A glutamate sits on a strand of the target, a gammaproteobacterial peptidyl-prolyl cis-trans isomerase, with its negative charge right beside a patch of oily side chains. Our binder, a 125-residue nanobody, faces both.

Target: MNPENVKTVQENSQVEISFKLSLLDGTLVEKTEEDEVFAFQIGDGQFLNNLDELLIGLEVGTTGKFTLMPEQAFGLPDPVNFQTMPKSDFPEDMPLEEGYVIGFNTPTGEEVPATIYDVKENEVVIDFNHPLSGQVVVFEAKIESILS

Starting nanobody: EVQLVESGGGLVEAGGSLRLSCVASGLAISEYNLAWFRQVPGQEREFVSHISWFLGRTYYADSVKGRFTISRDNAKNAMYLQMNELKPDDTAVYYCAAAPITKTRRRDPDEYVFWGQGTQVTVSS

Folding the sequences together gives this model.
């Protein structure tokens, strides 16, 4: 029996990675800086939609590059989460610009985040989906070390 | 109304500590890249620290690295700057700021859309 095992990333491994998260068109969302690492435990819930599970089975020094359809990443936008509201429902000093994420009071009194999706002459369309829903994402990560 | 409100500034002796707070209303800070900038009259705003939307990674200007710690509490809709080992050169008005998640030039004040009014920090020698 060979006493040596090749150490690979497993569920609950403590790892250090370098990574880049971008959209399909190259728009950068976030990356580790040069010579920086991100330390975390596989499966600890920090990565949305368990993107960190893609790293299971990789060895130190391996770079994984994953192109993820929305269903595998941040989900598809659900049409019921778009709501059209009159501009008169908003304070006059609130910036109503596409892409801004504002705090929104629901009928139940909660303040929840929502994205301004479209601004029309007298109405705005509000999107309560995740800001990256519907996007194809590219997740690129290098295993720098496996600590445990 | 959308507001970022800083507090916690004041006069402190060199070597002392202060904790700045930035409380937001009308804005969900959990969905933004967040930063602290500072400004001395007659100079441009200087990058101090940044905390990213994705995974909460933190970044610091070389002049404050090891002395300042940025953090956030999404439940309180607040961001903080713990400032230790303060020096007279840290004297400035400190601003909190928020940028959309696709704005990744974290040190560039032009990327930030929402700004607080500022809180004065004065460090005496």
């Amino acid at each position: 029996m060979n006493p040596e095992n090749v150490k690979t990333v497993q569920e609950n491994s403590q790892v250090e990675i370098s990574f880049k998260l971008s959209l399909l068109d190259g728009t950068l969302v976030e990356k580790t800086e040069e010579d920086e690492v991100f330390a975390f435990q596989i499966g600890d819930g920090q990565f949305l939609n368990n993107l960190d599970e893609l790293l299971i089975g990789l060895e130190v020094g391996t770079t994984g590059k994953f192109t993820l359809m929305p269903e595998q990443a941040f989900g598809l936008p659900d049409p019921v989460n778009f709501q059209t509201m009159p501009k008169s429902d908003f304070p006059e000093d609130m910036p109503l610009e596409e892409g801004y994420v504002i705090g929104f009071n629901t009928p139940t009194g909660e303040e929840v985040p929502a994205t301004i999706y479209d601004v029309k002459e007298n109405e705005v369309v509000i999107d309560f989906n995740h800001p990256l829903s519907g996007q194809v994402v590219v997740f690129e990560a290098k295993i720098e070390s496996i600590l445990s | 109304e959308v507001q970022l409100v800083e507090s916690g500034g004041g006069l402190v002796e060199a070597g002392g500590s202060l904790r700045l707070s930035c409380v937001a209303s009308g804005l969900a800070i959990s969905e933004y890249n967040l930063a602290w900038f500072r400004q001395v009259p007659g100079q441009e705003r200087e990058f101090v620290s940044h905390i990213s939307w994705f995974l909460g990674r933190t970044y610091y200007a070389d002049s404050v690295k090891g002395r300042f710690t940025i953090s956030r509490d999404n439940a309180k809709n607040a961001m903080y700057l713990q400032m230790n080992e303060l020096k007279p050169d840290d004297t400035a008005v400190y601003y909190c700021a928020a940028a959309p998640i696709t704005k990744t030039r974290r040190r560039d004040p032009d990327e930030y859309v929402f700004w607080g009014q500022g809180t004065q920090v004065t460090v005496s020698s």

Nobody has measured binding here: every structure and outcome is a computed prediction. Each round applies script-chosen swaps to the incumbent, the best nanobody so far. Numbering is sequential along each chain, with no antibody scheme, and CDR1, CDR2 and CDR3 are the nanobody's binding loops.

## Round 1: positions 50 and 54

Is H to R at position 50, with F to L at position 54, a favorable change?

Result: No, it is predicted to be unfavorable. In the starting CDR2, H50 has no stable partner, while F54 nestles against the target's F19, L21, E30 and F47. The variant cannot be placed reliably, so contacts cannot tell us which swap hurts.

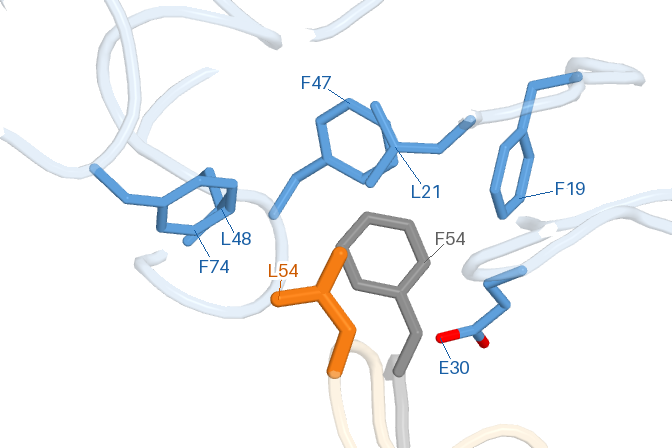
F to L at position 54 (old side chain gray, new orange), with target residues including F19, F47 and F74 in blue. Throughout, dashed lines are the polar contacts of just the one model drawn; the text counts only contacts that most of the models share.

## Round 2: positions 50 and 113

Would H to R at position 50 and V to A at position 113 make the nanobody bind any differently?

Result: Yes, more weakly, by prediction. V113 in CDR3 rests on the target's Y100, and alanine offers less surface there. Without a trustworthy model of the new complex, the cause stays open.

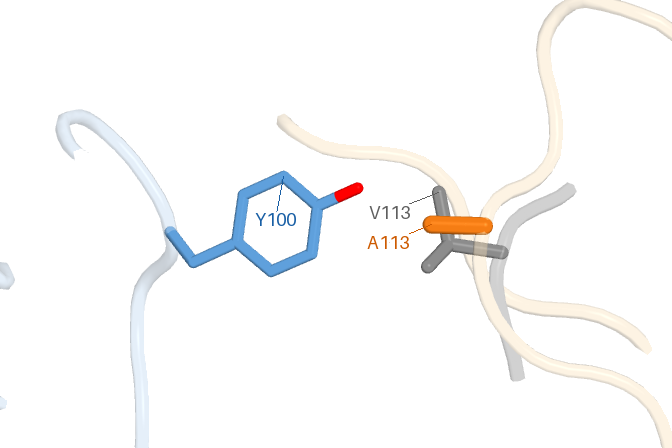
V to A at position 113, beside target Y100.

## Round 3: positions 55 and 106

With L to W at position 55 and R to I at position 106, does the nanobody hold on as well?

Result: No, its predicted hold is weaker. L55 in CDR2 sits among the target's F19, F38, Q46 and F47, and R106 in CDR3 forms a salt bridge with target E33. No clear binding geometry emerges. Tryptophan may crowd the patch, and isoleucine cannot pair with a charge.

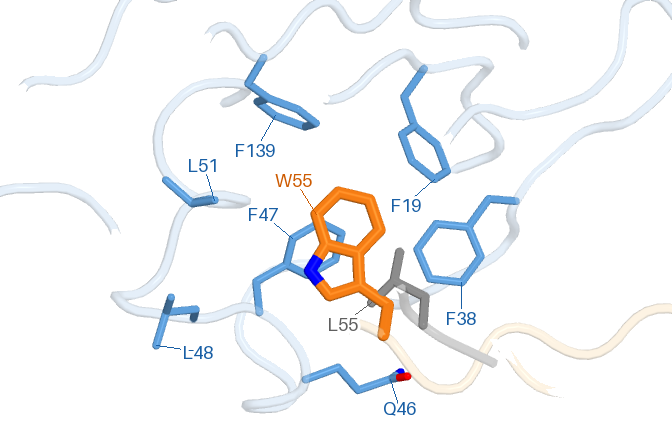
L to W at position 55, near target F19, F38 and F47.

## Round 4: positions 31 and 54

Do E to Y at position 31 and F to L at position 54 leave binding unchanged?

Result: No, predicted binding goes up, and this becomes the incumbent. In CDR1, Y31 keeps the glutamate's contacts with target V101 and P113 and adds P131; aromatic rings often stack well on proline. L54 trades the phenylalanine's partners for target L48 and F74. Either swap could drive the gain, which comes despite lost contacts from binder L55 to target Q46 and binder I101 to target L132.

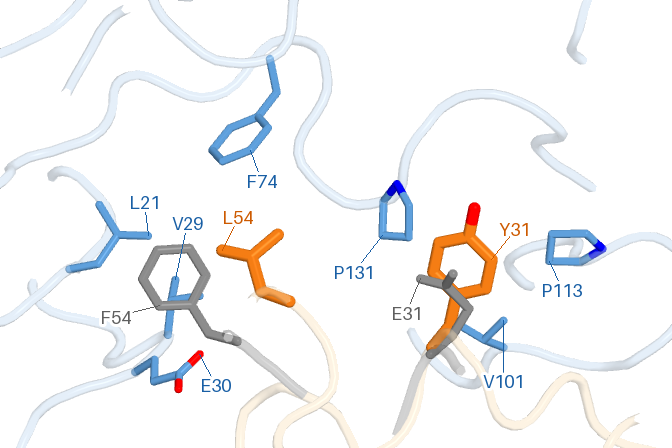
F to L at position 54 and E to Y at position 31, with target F74, V101, P113 and P131.

## Round 5: positions 28 and 54

Does binding benefit from A to V at position 28 and L to V at position 54?

Result: No, the prediction is far worse. A28 in CDR1 only grazes target G103 and P113. The variant has no dependable placement, but a shorter valine at 54 may fail to reach target L48 and F74.

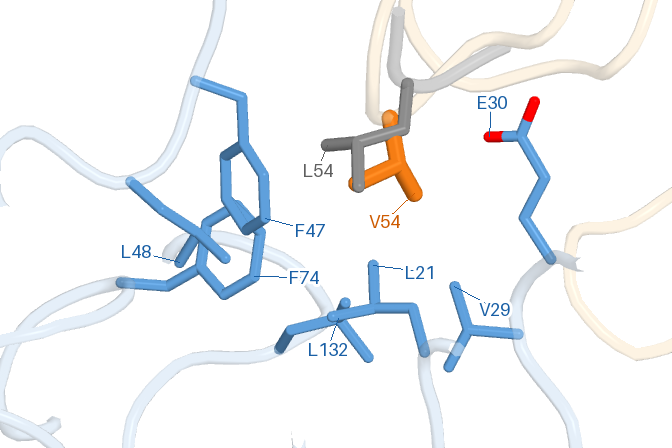
L to V at position 54, near target L48 and F74.

## Round 6: positions 31 and 113

Would Y to F at position 31 and V to D at position 113 alter binding?

Result: Yes, it is predicted to weaken. F31 keeps the tyrosine's target partners, and D113 hydrogen-bonds to target Y100, which the incumbent's valine only brushes. These contacts do not explain the loss: a new hydrogen bond is no guarantee of a gain.

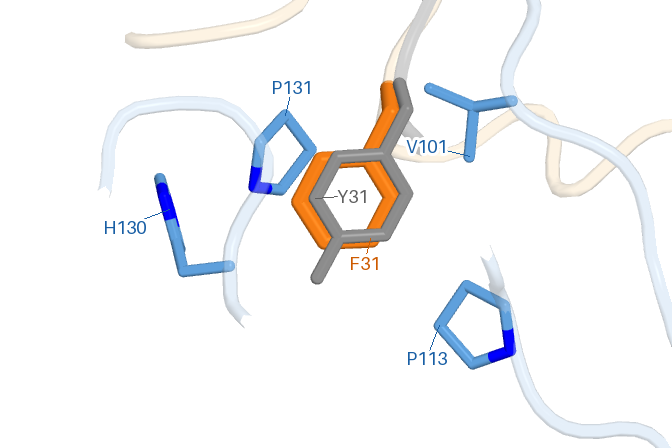
Y to F at position 31, near target V101, P113 and P131.

## Round 7: positions 52 and 114

Is the grip as good after S to A at position 52 and F to I at position 114?

Result: No, the computed grip loosens. In CDR2, A52 still touches target E30 but lacks the hydroxyl that hydrogen-bonds to it. In CDR3, I114 loses the phenylalanine's contact with target P95. Either loss could matter.

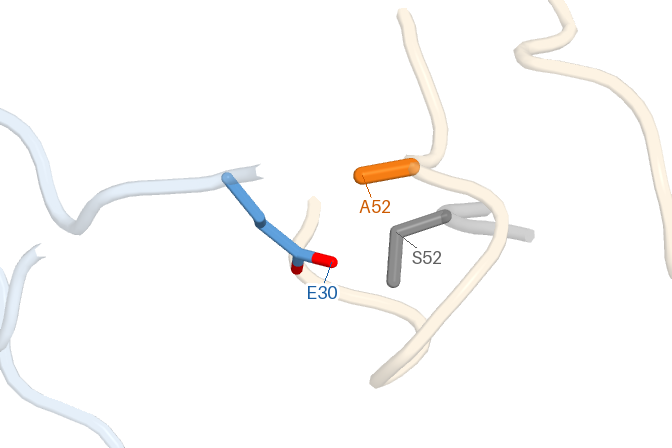
S to A at position 52, beside target E30.

## Round 8: positions 31 and 54

Does binding stay the same with Y to F at position 31 and L to F at position 54?

Result: No, predicted binding falls sharply. The model gives no reliable picture of what replaces the contacts of Y31 and L54. The starting design accommodates F54, so bulk alone is a poor explanation; its effect may depend on the rest of the sequence.

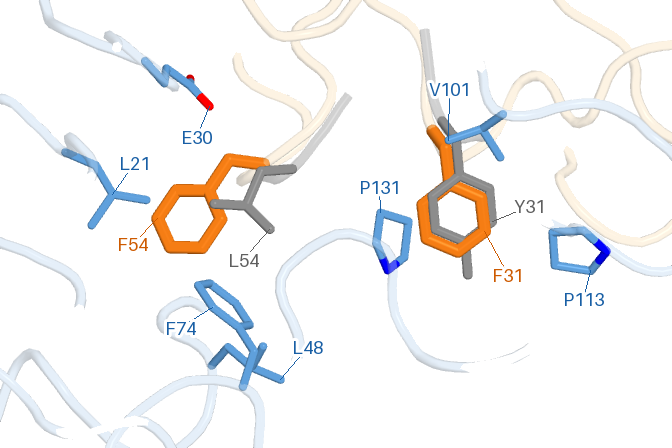
L to F at position 54 and Y to F at position 31, with target L48, F74, V101 and P131.

## Round 9: positions 54 and 113

Are L to G at position 54 and V to T at position 113 favorable together?

Result: No, they are predicted to be strongly unfavorable. The bound arrangement is uncertain. V113 has little contact to lose, whereas glycine removes the side chain that meets target L48 and F74 and may loosen CDR2.

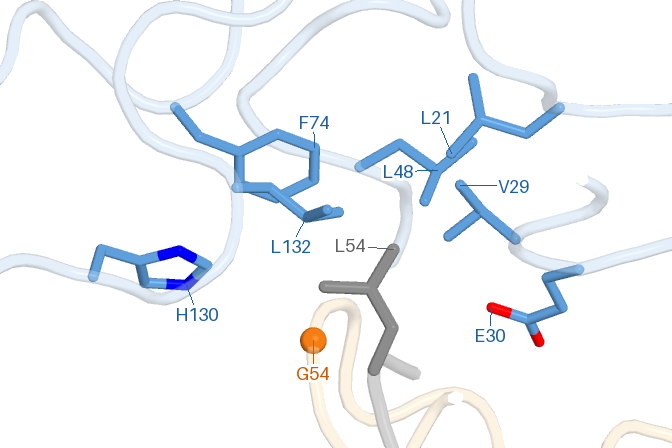
L to G at position 54, near target L48 and F74.

## Round 10: positions 54 and 102

Would L to S at position 54 and T to R at position 102 make a difference?

Result: Yes, expected binding is far weaker. T102 in CDR3 has no lasting contact in the incumbent, and the variant finds no convincing fit. Small, polar serine seems a poor match for target L48 and F74, though the arginine may also hurt.

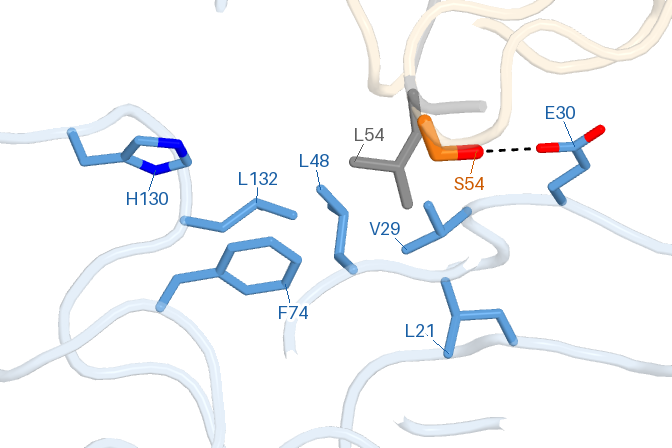
L to S at position 54, near target L48 and F74.

## Round 11: positions 28 and 59

With A to P at position 28 and Y to H at position 59, does the nanobody keep its hold?

Result: Yes, and the predicted hold is even better, so both swaps carry forward. Where alanine makes only glancing contact, P28 lies against target V101, I102 and P113, a nonpolar surface that plausibly suits its ring. In CDR2, H59 hydrogen-bonds to target E36, which tyrosine simply leans on.

The neighbors adjust too. Binder L55 gains a backbone hydrogen bond to target E30. Binder R57 gains a salt bridge to that same glutamate, and its hydrogen bond to the target backbone moves from V37 to K31.

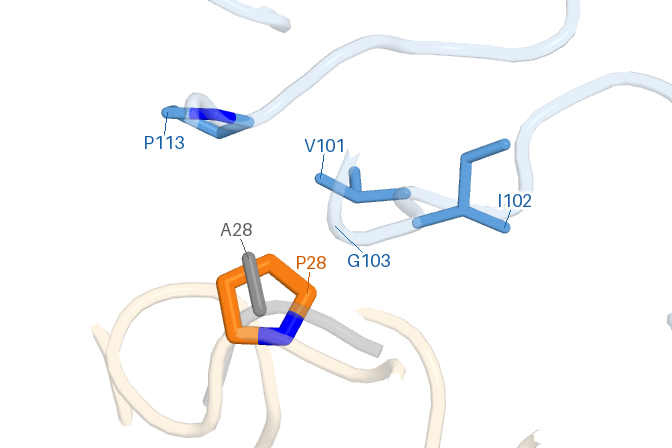
A to P at position 28, with target V101, I102, G103 and P113.

## Round 12: positions 53 and 107

Do W to F at position 53 and R to Y at position 107 leave binding as it is?

Result: Yes, predicted binding is about the same, and the incumbent stays. W53 in CDR2 presses on target V29, H130 and L132, while the smaller F53 only skims the last two. Position 107 in CDR3 has no steady partner either way. Binder H59 gains packing against target E36, perhaps offsetting the loss.

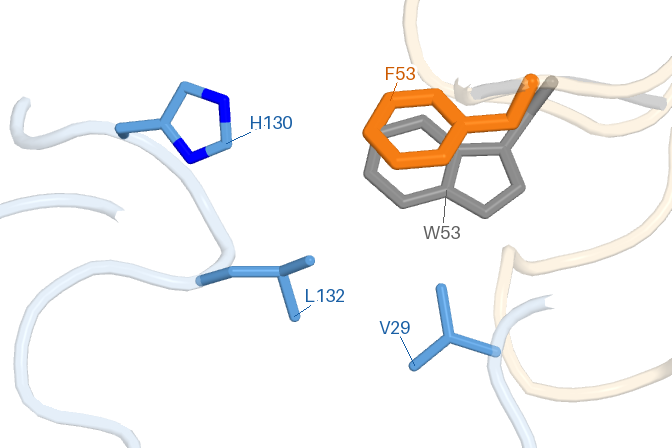
W to F at position 53, with target V29, H130 and L132.

## Round 13: positions 50 and 55

Is it helpful to combine H to R at position 50 with L to A at position 55?

Result: No, modelled binding is worse. R50 gains a salt bridge to target E33. But where L55 touches target F19, E30, F38 and F47, A55 keeps only F38 and loses the backbone hydrogen bond to E30. Other contacts reshuffle as well. The new charge pair apparently cannot cover the losses.

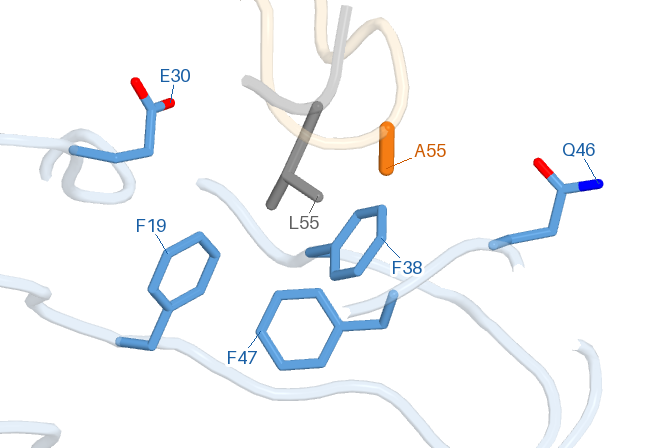
L to A at position 55, near target F19, E30, F38 and F47.

## Round 14: positions 55 and 57

Would the nanobody bind differently with L to K at position 55 and R to D at position 57?

Result: Yes, far more weakly, the model predicts. No reliable complex emerges, but chemistry suggests why. Lysine brings a charge to the target's phenylalanine patch, and aspartate puts a negative charge where binder R57 pairs with target E30 and E36.

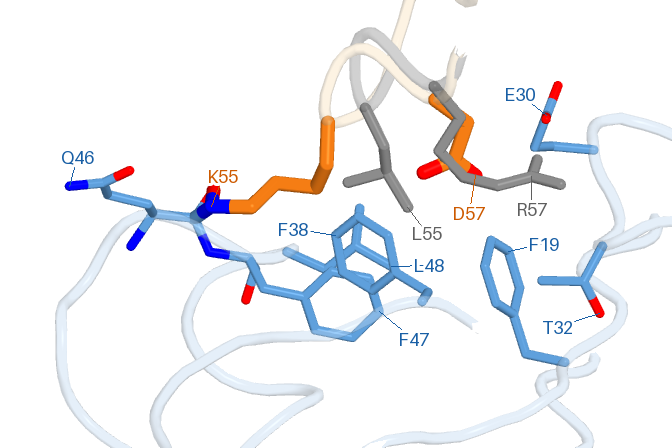
R to D at position 57 and L to K at position 55, near target F19, E30, F38 and F47.

## Round 15: positions 32 and 52

Does the hold stay as firm with Y to V at position 32 and S to Q at position 52?

Result: No, it is predicted to be much weaker. Y32 in CDR1 lies against target V101 and hydrogen-bonds to its backbone, while S52 bonds to target E30. The variant's placement is unresolved, but valine lacks tyrosine's reach and hydroxyl, and glutamine may be too long for the serine's spot.

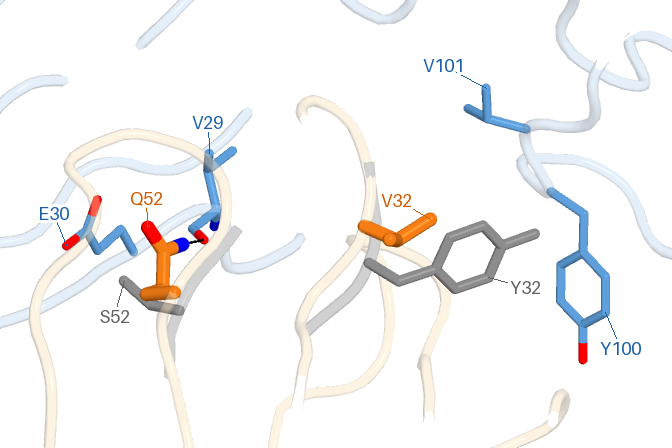
S to Q at position 52 and Y to V at position 32, with target V29, E30, Y100 and V101.

## Round 16: positions 107 and 113

Is binding unchanged by R to Y at position 107 and V to A at position 113?

Result: No, predicted binding rises, and both swaps are kept. A113 touches target Y100 as valine does, and Y107, like the arginine, makes no stable contact. Binder H59 adds packing against target E36, but that also happens in round 12 without a gain, so the contacts leave this result unexplained. Both swaps appear earlier in pairs that bring no improvement, a reminder not to judge one swap by a single pairing.

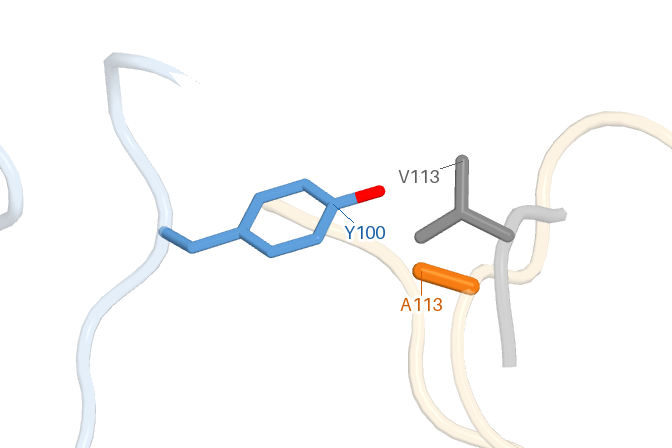
V to A at position 113, beside target Y100.

## What this target wants

The best design comes from round 16 and carries P28, Y31, L54, H59, Y107 and A113. It is predicted to bind far better than the start, with moderate confidence in the modelled interface.

Final nanobody: EVQLVESGGGLVEAGGSLRLSCVASGLPISYYNLAWFRQVPGQEREFVSHISWLLGRTHYADSVKGRFTISRDNAKNAMYLQMNELKPDDTAVYYCAAAPITKTRRYDPDEYAFWGQGTQVTVSS

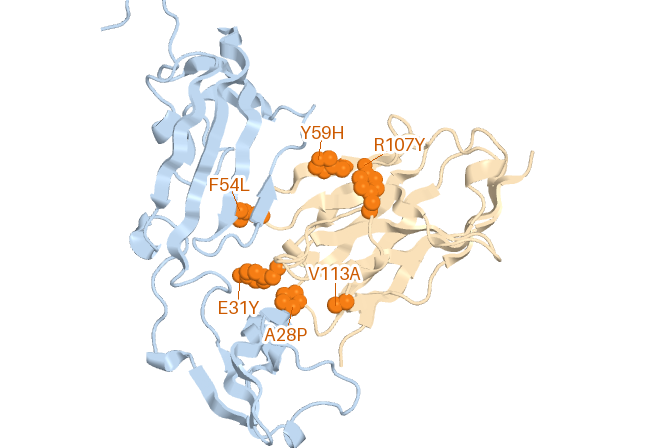
The final complex, with the target pale blue, the nanobody pale orange and changed side chains as orange spheres.

The predictions favor a CDR2 that serves both sides of the site's chemistry. The target's E30 and E36 are met by a small hydroxyl at binder position 52, arginine at 57 and a hydrogen-bonding histidine at 59. Leucines at 54 and 55 cover the target's F74, F19 and F47.

In CDR1, they favor rings: proline at 28 and tyrosines at 31 and 32, gathered around target V101. In CDR3, the favored design keeps a positive R106 beside target E33 and an aromatic F114 against target P95 and Y100.

The predictions argue against shrinking L54, making position 55 tiny, bulky or charged, reversing the charge at 57, or replacing S52. Every pair with arginine at 50 also loses. Since all swaps come in pairs, each of these single-position preferences remains an inference.